# Tuning a minibinder against a CopC domain protein

The target was a CopC domain-containing protein from Kangiella, possibly represented here by a single domain. Its binding site consisted mainly of β-strands, offering both backbone hydrogen bonds and side chains to pack against.

Target sequence: MRKTIFTVSLPSLLIIQPLIAEAEAEQSHHIFVTTNTNQVAEVCPELKAGQTLQFEFEAKNKVEFNLHYHQGENITYPIEPQKLAKLTSSFKAPIDQTYCLMWKGLDNETRVQLQYHINDYTGTE

Starting minibinder, 78 residues: MLELVRISADGRRLYYKSEDGDELYIEYNPYNGSYQVVVDDPEEDGEEVYPLADADDDPAALIAEALEALEELRRRRR

A model of the two together, with the target as the first chain:
């Protein structure tokens, strides 16, 4: 039995599927925001039209939260200001713009834990 | 001590590095006239955001508040 070479040509696994395996396109962002009474903090990702911002925040006390964006002097609130301690939501950007998640503290030293990620396409991969 | 290492193209972010290698930036929000500091948190693979109380454009006060934010992050890490 000399050469029963089973042809195992698997080298071609390339490779090329890194785009979906790496979290860069769907990387979860982990951000902690600490606010005091009446202080405002923002996290403002840039989105292209059609991208979806998926996010969740949680705090030990209520904060006043909104999602807004500017077009010149106009401000649009896809999520109007609300007093919440937590929210899980998603939002599809209608235009290329910077979209701001905004928290105003209602108590001192309120820590908000935010996680978000952006889906680059229609989400039908 | 914070060392200024870069300014963003629009001038809204001043990037600093501490003697211990912490990376952060102080960011101005032109819509509400406020500042916030954003501190890198590589152990959480994320960021810590602290709004700054001093609304005056006093660089020394902003640096002092940014250093307080670094101290707060340190306390949480233990």
């Amino acid at each position: 039995m000399r050469k029963t070479i089973f042809t195992v040509s698997l080298p071609s696994l390339l490779i090329i599927q890194p785009l979906i395996a790496e979290a860069e396109a769907e990387q979860s962002h982990h951000i902690f925001v600490t606010t005091n009474t009446n202080q405002v903090a923002e996290v403002c990702p840039e989105l292209k039209a059609g991208q979806t911002l998926q996010f969740e925040f949680e705090a030990k006390n209520k904060v006043e939260f909104n999602l807004h964006y500017h077009q010149g002097e106009n401000i649009t609130y896809p999520i109007e200001p609300q007093k919440l301690a937590k929210l899980t939501s998603s939002f599809k950007a209608p235009i290329d713009q910077t979209y701001c998640l905004m928290w105003k503290g209602l108590d001192n030293e309120t820590r908000v834990q935010l996680q978000y990620h952006i889906n680059d396409y229609t989400g039908t991969e | 001590m914070l060392e200024l290492v870069r300014i963003s193209a629009d001038g809204r972010r001043l990037y600093y590095k501490s003697e211990d290698g912490d990376e952060l930036y102080i960011e101005y929000n032109p819509y509400n006239g406020s500042y916030q500091v954003v501190v890198d948190d590589p152990e959480e693979d994320g960021e810590e955001v602290y709004p700054l109380a001093d609304a005056d454009d006093d660089p020394a006060a902003l640096i002092a508040e940014a250093l307080e934010a670094l101290e707060e992050l340190r306390r949480r890490r233990r």

All structures and outcomes here were computed by a prediction model, not measured, and real binding may differ.

At the start, the binder's fifth strand paired through E47 and V49 with the backbone of target H30, F32 and T34. Each design was made from the best so far, called the reference, and its changes were kept only if it improved on that reference.

## Design 1

Y31H and E44L altered loop residues that had rested on target H70 and grazed target H30, respectively. The pair was predicted to be harmless but brought no gain. Binder H31 added a hydrogen bond to target H70 and L44 met target F32, so extra contacts alone did not ensure improvement.

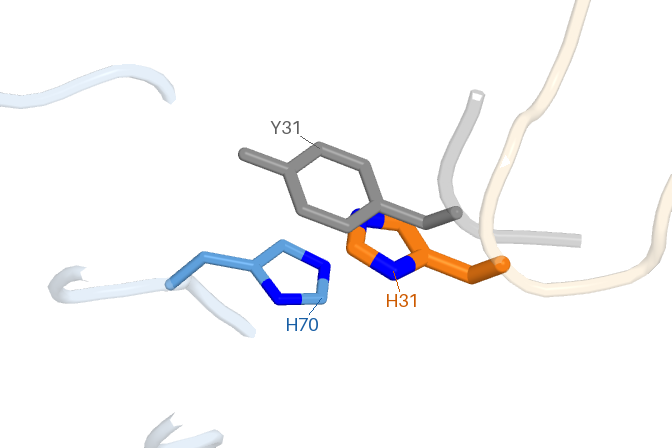
Y31H beside target H70, with the old side chain gray, the new one orange and target residues blue. Each close-up shows one of several predicted models, with close polar atoms joined by dashes; the text goes by what most predictions agree on, which may be fewer bonds.

## Design 2

E48Y replaced a glutamate that lay against target F32 and formed a salt bridge with target R111. P51M replaced a proline nestled among target T34, T35, Q39 and A41. The changes were predicted to weaken binding greatly, and no reliable complex emerged. Lost charge pairing or crowding at position 51 could have been responsible.

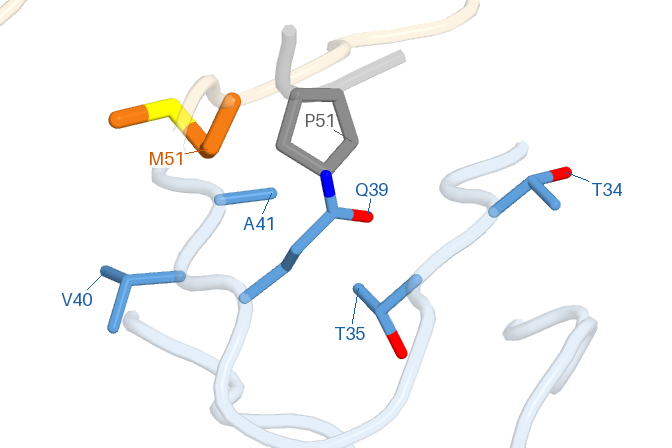
P51M laid onto the reference pose, near target T34, T35 and Q39 to A41.

## Design 3

E47Q changed a residue paired with the target backbone, Y50H one touching target T34, and R76M an arginine close to the similarly charged target R111. The design came out level in the prediction. Strand pairing survived, Q47 reached target I31, and H50 and M76 kept their predecessors' partners, although binder P51 lost target T34. Removing the like charge brought no evident benefit in this combination.

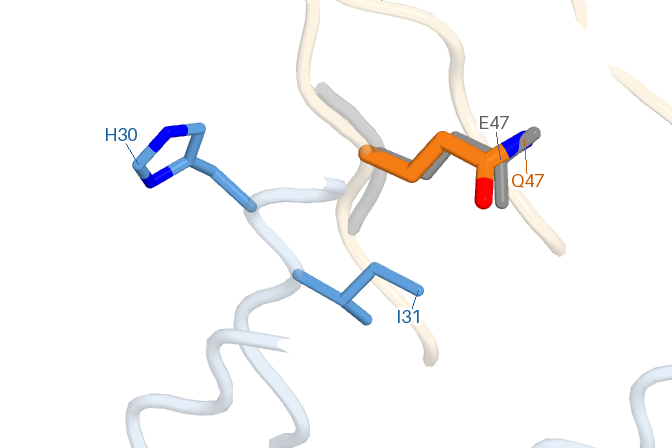
E47Q with target H30 and I31.

## Design 4

N29R replaced a hydrogen-bond partner of target E42, while E48Q and R76Q neutralized the charges facing target R111. Predicted binding was essentially unchanged. R29 bonded to the backbone of target V40, and binder N32 to target E42. Q48 stayed on target F32 and hydrogen-bonded to target R111, suggesting that a polar side chain of glutamate's length could substitute, at least with binder R76 also neutralized.

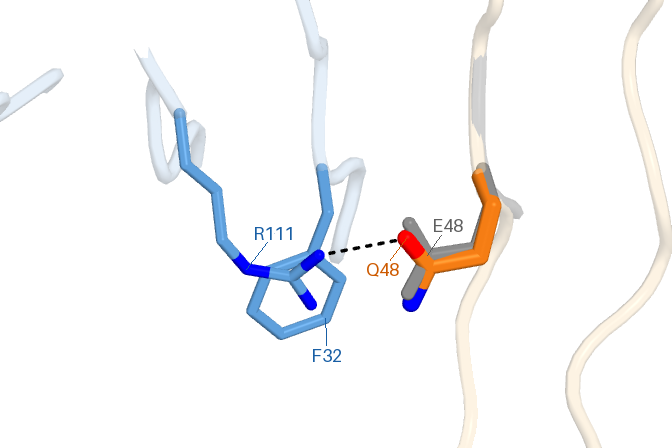
E48Q with target F32 and R111.

## Design 5

N32Y altered a light contact with target V40, D45S altered light contacts with target Q27 and H30, and E48K reversed the charge facing target R111. The design underperformed severely in silico and could not be placed with confidence. Repulsion between lysine and arginine was a plausible cause, though not an isolated one.

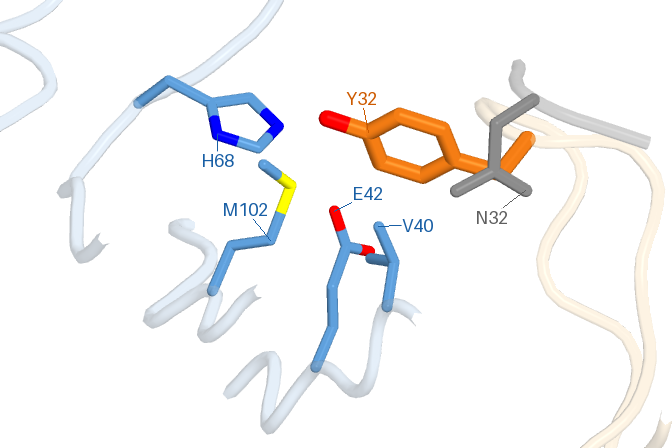
N32Y with target V40, E42, H68 and M102.

## Design 6

E48L removed the salt bridge partner of target R111, P51V replaced the proline beside target T35 and A41, and A53M enlarged a residue skimming target Q39. Together they were computed to be highly unfavorable. With no dependable pose, the cause remained uncertain, but leucine cannot offer arginine a polar partner.

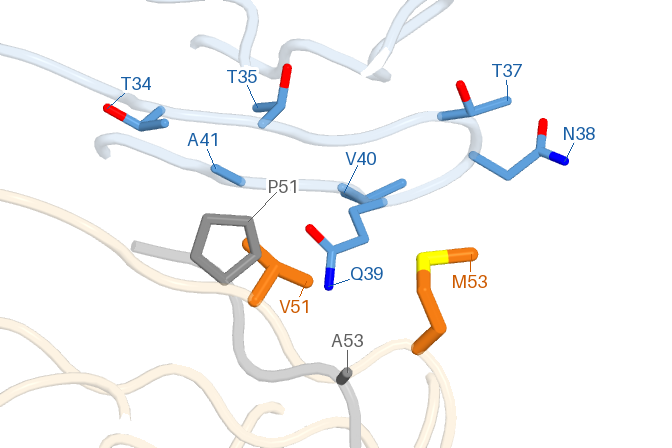
P51V and A53M laid onto the reference pose, near target T34, T35 and T37 to A41.

## Design 7

E48H changed the residue facing target F32 and R111, and V49A shortened the side chain resting on target V33. This design came out far behind in the prediction, with its placement unresolved. Histidine probably replaced glutamate poorly, and alanine offers less packing and less strand preference than valine.

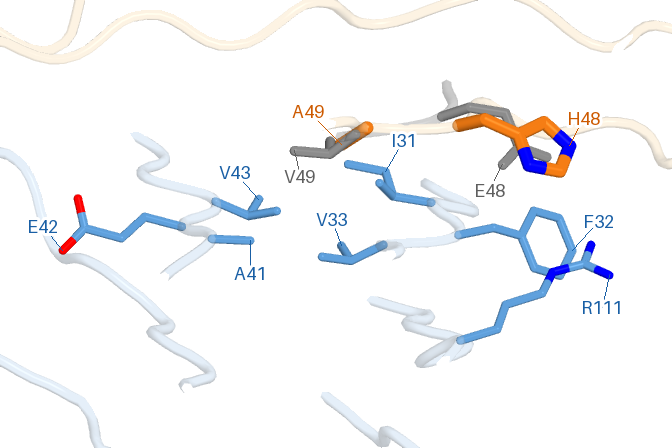
V49A and E48H with target I31 to V33, V43 and R111.

## Design 8

D45W enlarged a residue at the fringe of target Q27 and H30, and E48S shortened the partner of target F32 and R111. The pair was predicted to weaken binding. W45 gained backbone pairing with target I31 and contact with target Q113, but S48 scarcely reached target F32 and lost target R111. Those losses apparently outweighed the gains.

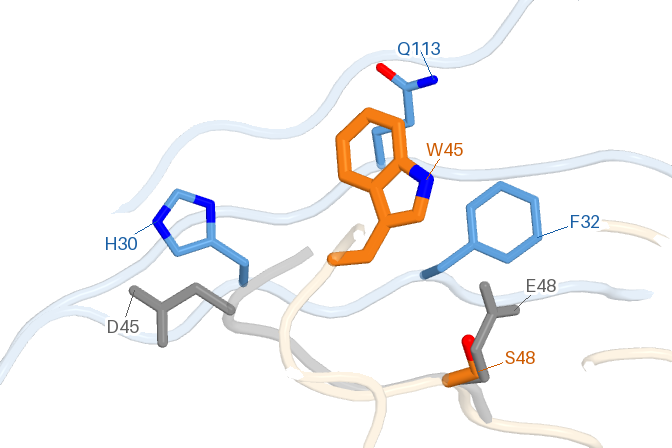
D45W and E48S near target H30, F32 and Q113, with the old binder laid onto the new pose.

## Design 9

E44D shortened a residue grazing target H30, E48K reversed the charge opposite target R111, and V49I enlarged the residue on target V33. The combination was predicted to be very harmful, and no trustworthy pose remained. Because the other changes were conservative, suspicion again fell on the lysine.

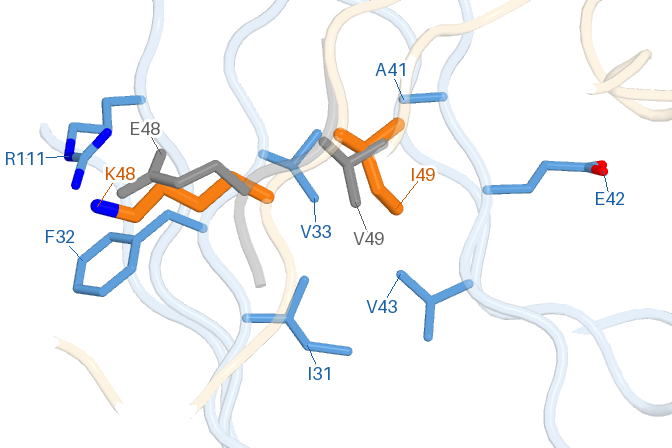
V49I and E48K laid onto the reference pose, near target I31 to V33, V43 and R111.

## Design 10

E48M and R76V replaced the charged neighbors of target R111 with hydrophobic residues. The design underperformed in silico and lacked a well-defined pose. Methionine roughly matches glutamine in length but hydrogen-bonds poorly, so comparison with design 4 hinted that position 48 needed polarity as well as reach.

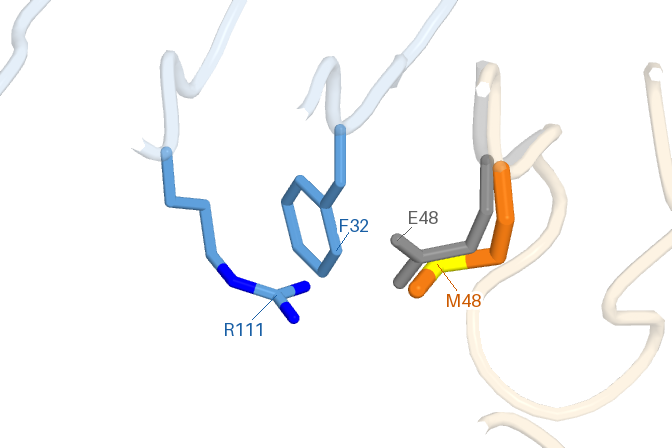
E48M with target F32 and R111.

## Design 11

G46H added a ring where glycine had brushed target H30, and E47I changed the residue paired with target H30 and F32. The result was computed to be unfavorable. No reliable structure explained why, although histidine may have been too bulky beside the paired strands.

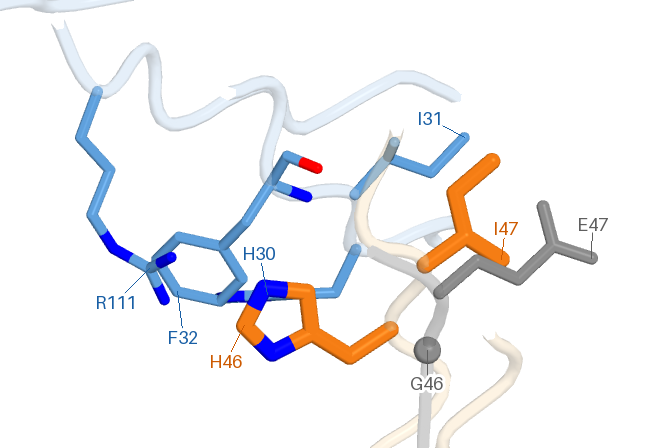
E47I and G46H laid onto the reference pose, near target H30 to F32 and R111.

## Design 12

D45N and G46A altered residues in slight contact with target H30, and E47R changed the one paired with target H30 and F32. The design came out ahead in the prediction and became the reference.

A46 settled against target H30 and F32. R47 kept the backbone pairing, lay on target I31 and hydrogen-bonded to target H29, while N45 remained peripheral and binder P51 lost target T34. Alanine may have filled a small gap and stiffened the strand, but its contribution was not isolated.

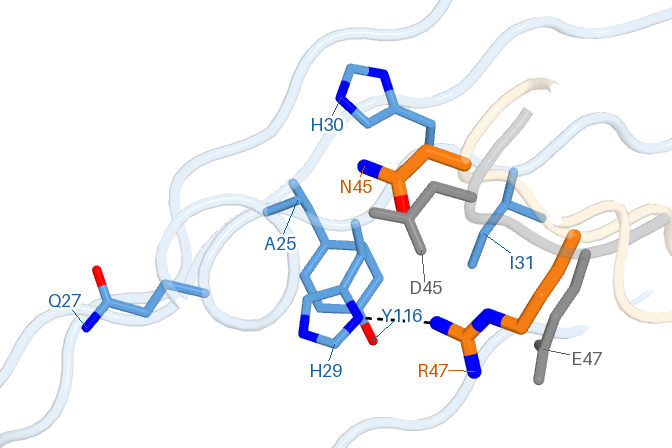
E47R and D45N with target Q27, H29, H30 and I31.

## Design 13

A46L enlarged the alanine against target H30 and F32, and A53E put a charge on a residue grazing target Q39. These changes were predicted to weaken binding sharply. The binder adopted another pose, with L46 on target V40 and E42 and E53 bonded to target H29. Leucine perhaps did not fit where alanine had.

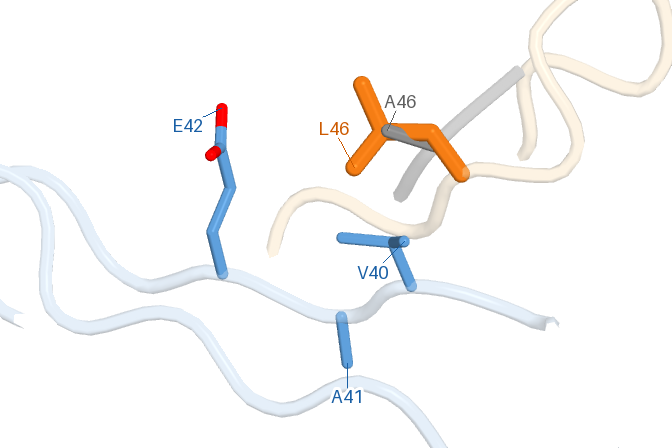
A46L near target V40, A41 and E42, with the old binder laid onto the new pose.

## Design 14

Y31E removed the ring on target H70, and P51L replaced the proline among target T35, Q39, V40 and A41. The design fell behind in the prediction. In its altered pose, E31 had no consistent partner and L51 lay on target H29 and I31. As with methionine and valine, a larger residue may have fitted poorly at position 51.

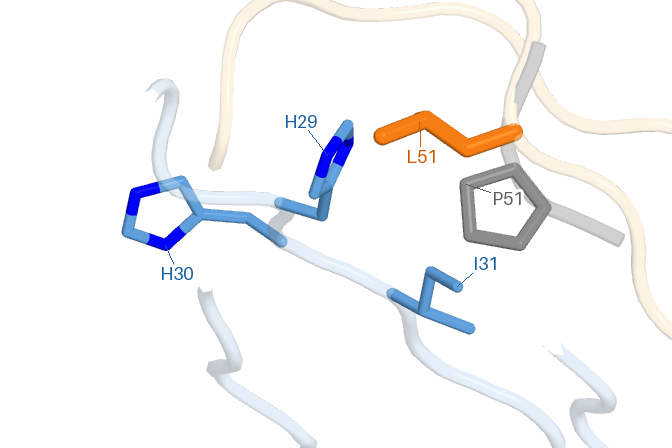
P51L near target H29, H30 and I31, with the old binder laid onto the new pose.

## Design 15

N29H changed a partner of target E42, and R47N removed the side chain touching target H29 and I31. The pair was computed to be neutral. Binder H29 still bonded to target E42, while N47 kept only the backbone pairing. The arginine's side-chain contacts therefore seemed dispensable.

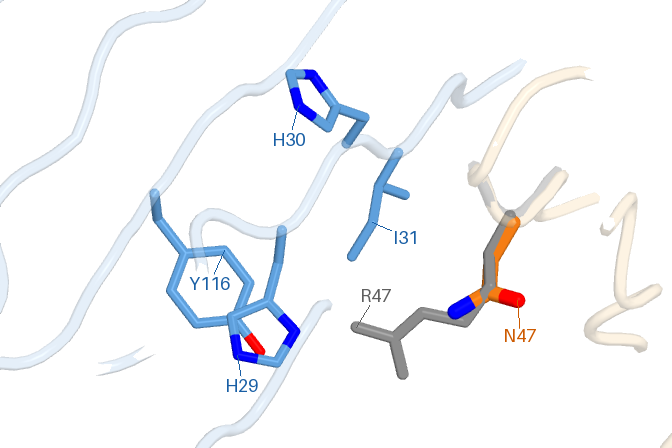
R47N with target H29, H30, I31 and Y116.

## Design 16

Y31W enlarged the ring on target H70, Q36R replaced a glutamine bonded to the backbone of target E42, and A53P altered a residue just reaching target Q39. The set was predicted to be strongly harmful, leaving no convincing pose. Added bulk, a lost hydrogen bond or a constrained loop could each have contributed.

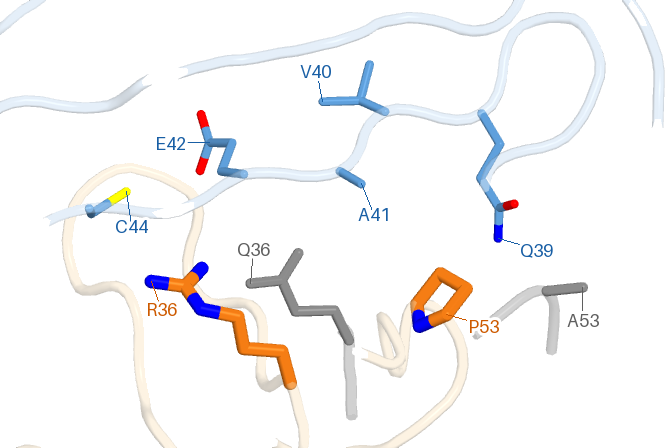
Q36R and A53P with target Q39 to E42 and C44.

## Design 17

Q36T shortened the residue reaching the backbone of target E42, and V49M lengthened the one on target V33. The design underperformed the reference in silico. M49 retained its contacts and added target I31 and V43, but T36 no longer engaged the target consistently. The extra packing may not have repaid the lost hydrogen bond.

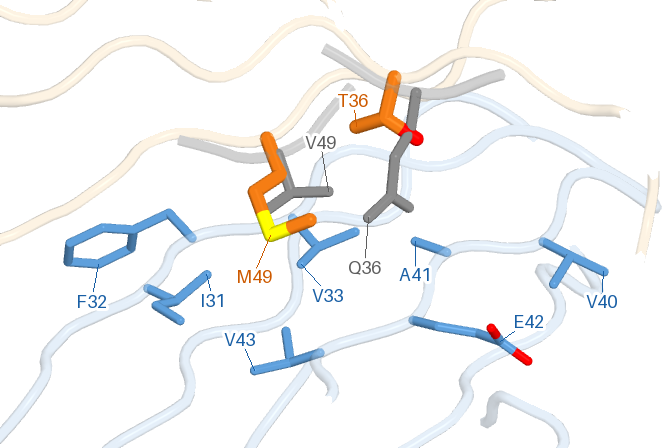
V49M and Q36T with target I31 to V33 and V40 to V43.

## Design 18

N29K replaced the asparagine bonded to target E42, and P51A replaced the proline among target T35, Q39, V40 and A41. The pair was predicted to strengthen binding, and this design became the reference.

K29 bonded to the backbone of target V40 and lay along target A41 and E42, where its positive charge probably suited the glutamate. A51 kept the packing and gained a backbone hydrogen bond with target T34, plausibly through the amide hydrogen that proline lacks. Binder Y31 also gained contact with target H68 and I75 and a hydrogen bond to target Y77. Neither change could be credited alone.

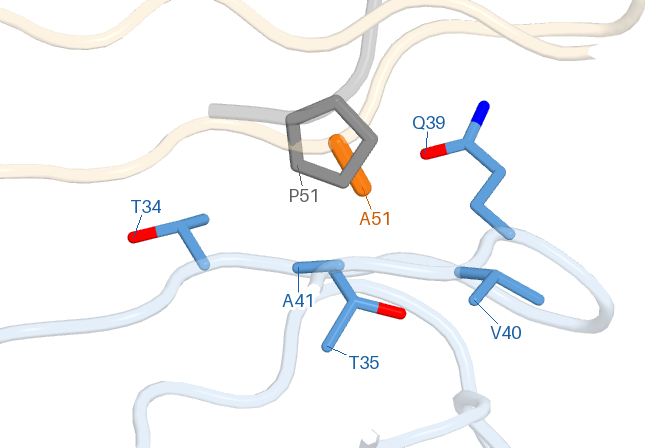
P51A with target T34, T35 and Q39 to A41.

## Design 19

R47L replaced an arginine that now made only backbone bonds to target H30 and F32. A51P restored proline where alanine had bonded to target T34. The design outperformed the reference in silico and replaced it.

L47 kept the strand pairing and P51 the packing, but the bond to target T34 disappeared, as did the contact between binder Y31 and target H68. The contacts did not explain the gain.

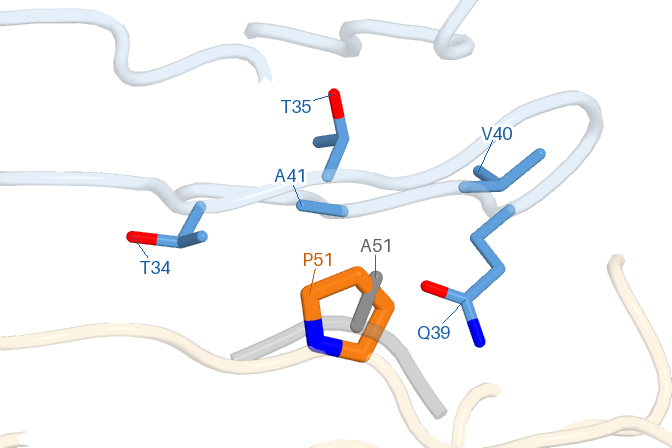
A51P with target T34, T35 and Q39 to A41.

## What the target favored

Design 19 was the best overall, with a confidently modelled interface, and came out far ahead of the start in the prediction. It carried N29K, D45N, G46A and E47L.

Final sequence: MLELVRISADGRRLYYKSEDGDELYIEYKPYNGSYQVVVDDPEENALEVYPLADADDDPAALIAEALEALEELRRRRR

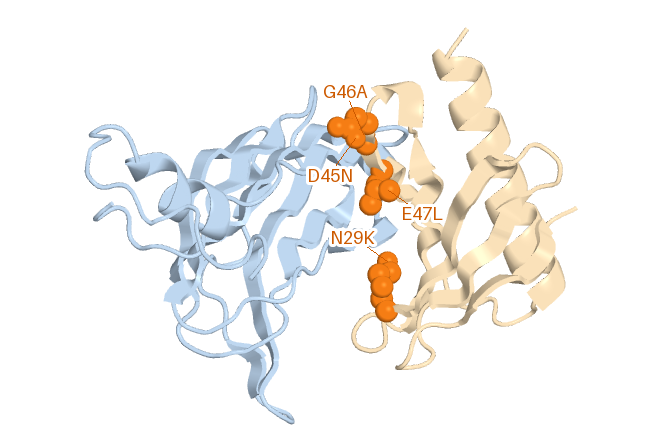
The final complex, with the target pale blue, the binder pale orange and side chains differing from the start as orange spheres.

The predictions favored a binder strand paired through positions 47 and 49 with target H30, F32 and T34. Position 47 accepted charged and polar side chains as well as leucine, consistent with a mainly backbone role. Around it, the best design placed a small alanine at 46 against target H30 and F32, valine at 49 on target V33, and tyrosine at 50 on target T34. Position 48 favored glutamate, reaching across target F32 to target R111. Only glutamine substituted without a predicted loss, although every replacement came with other changes.

Farther along, the predictions favored a compact proline or alanine at 51 and glutamine at 36, bonded to the backbone of target E42. Binder K29 and N32 engaged target V40 and E42, and binder Y31 rested on target H70. Judged from combined changes, the predictions argued against a positive, hydrophobic, aromatic or short residue at 48, against bulk at 46 or 51, and against replacing binder Q36 or V49.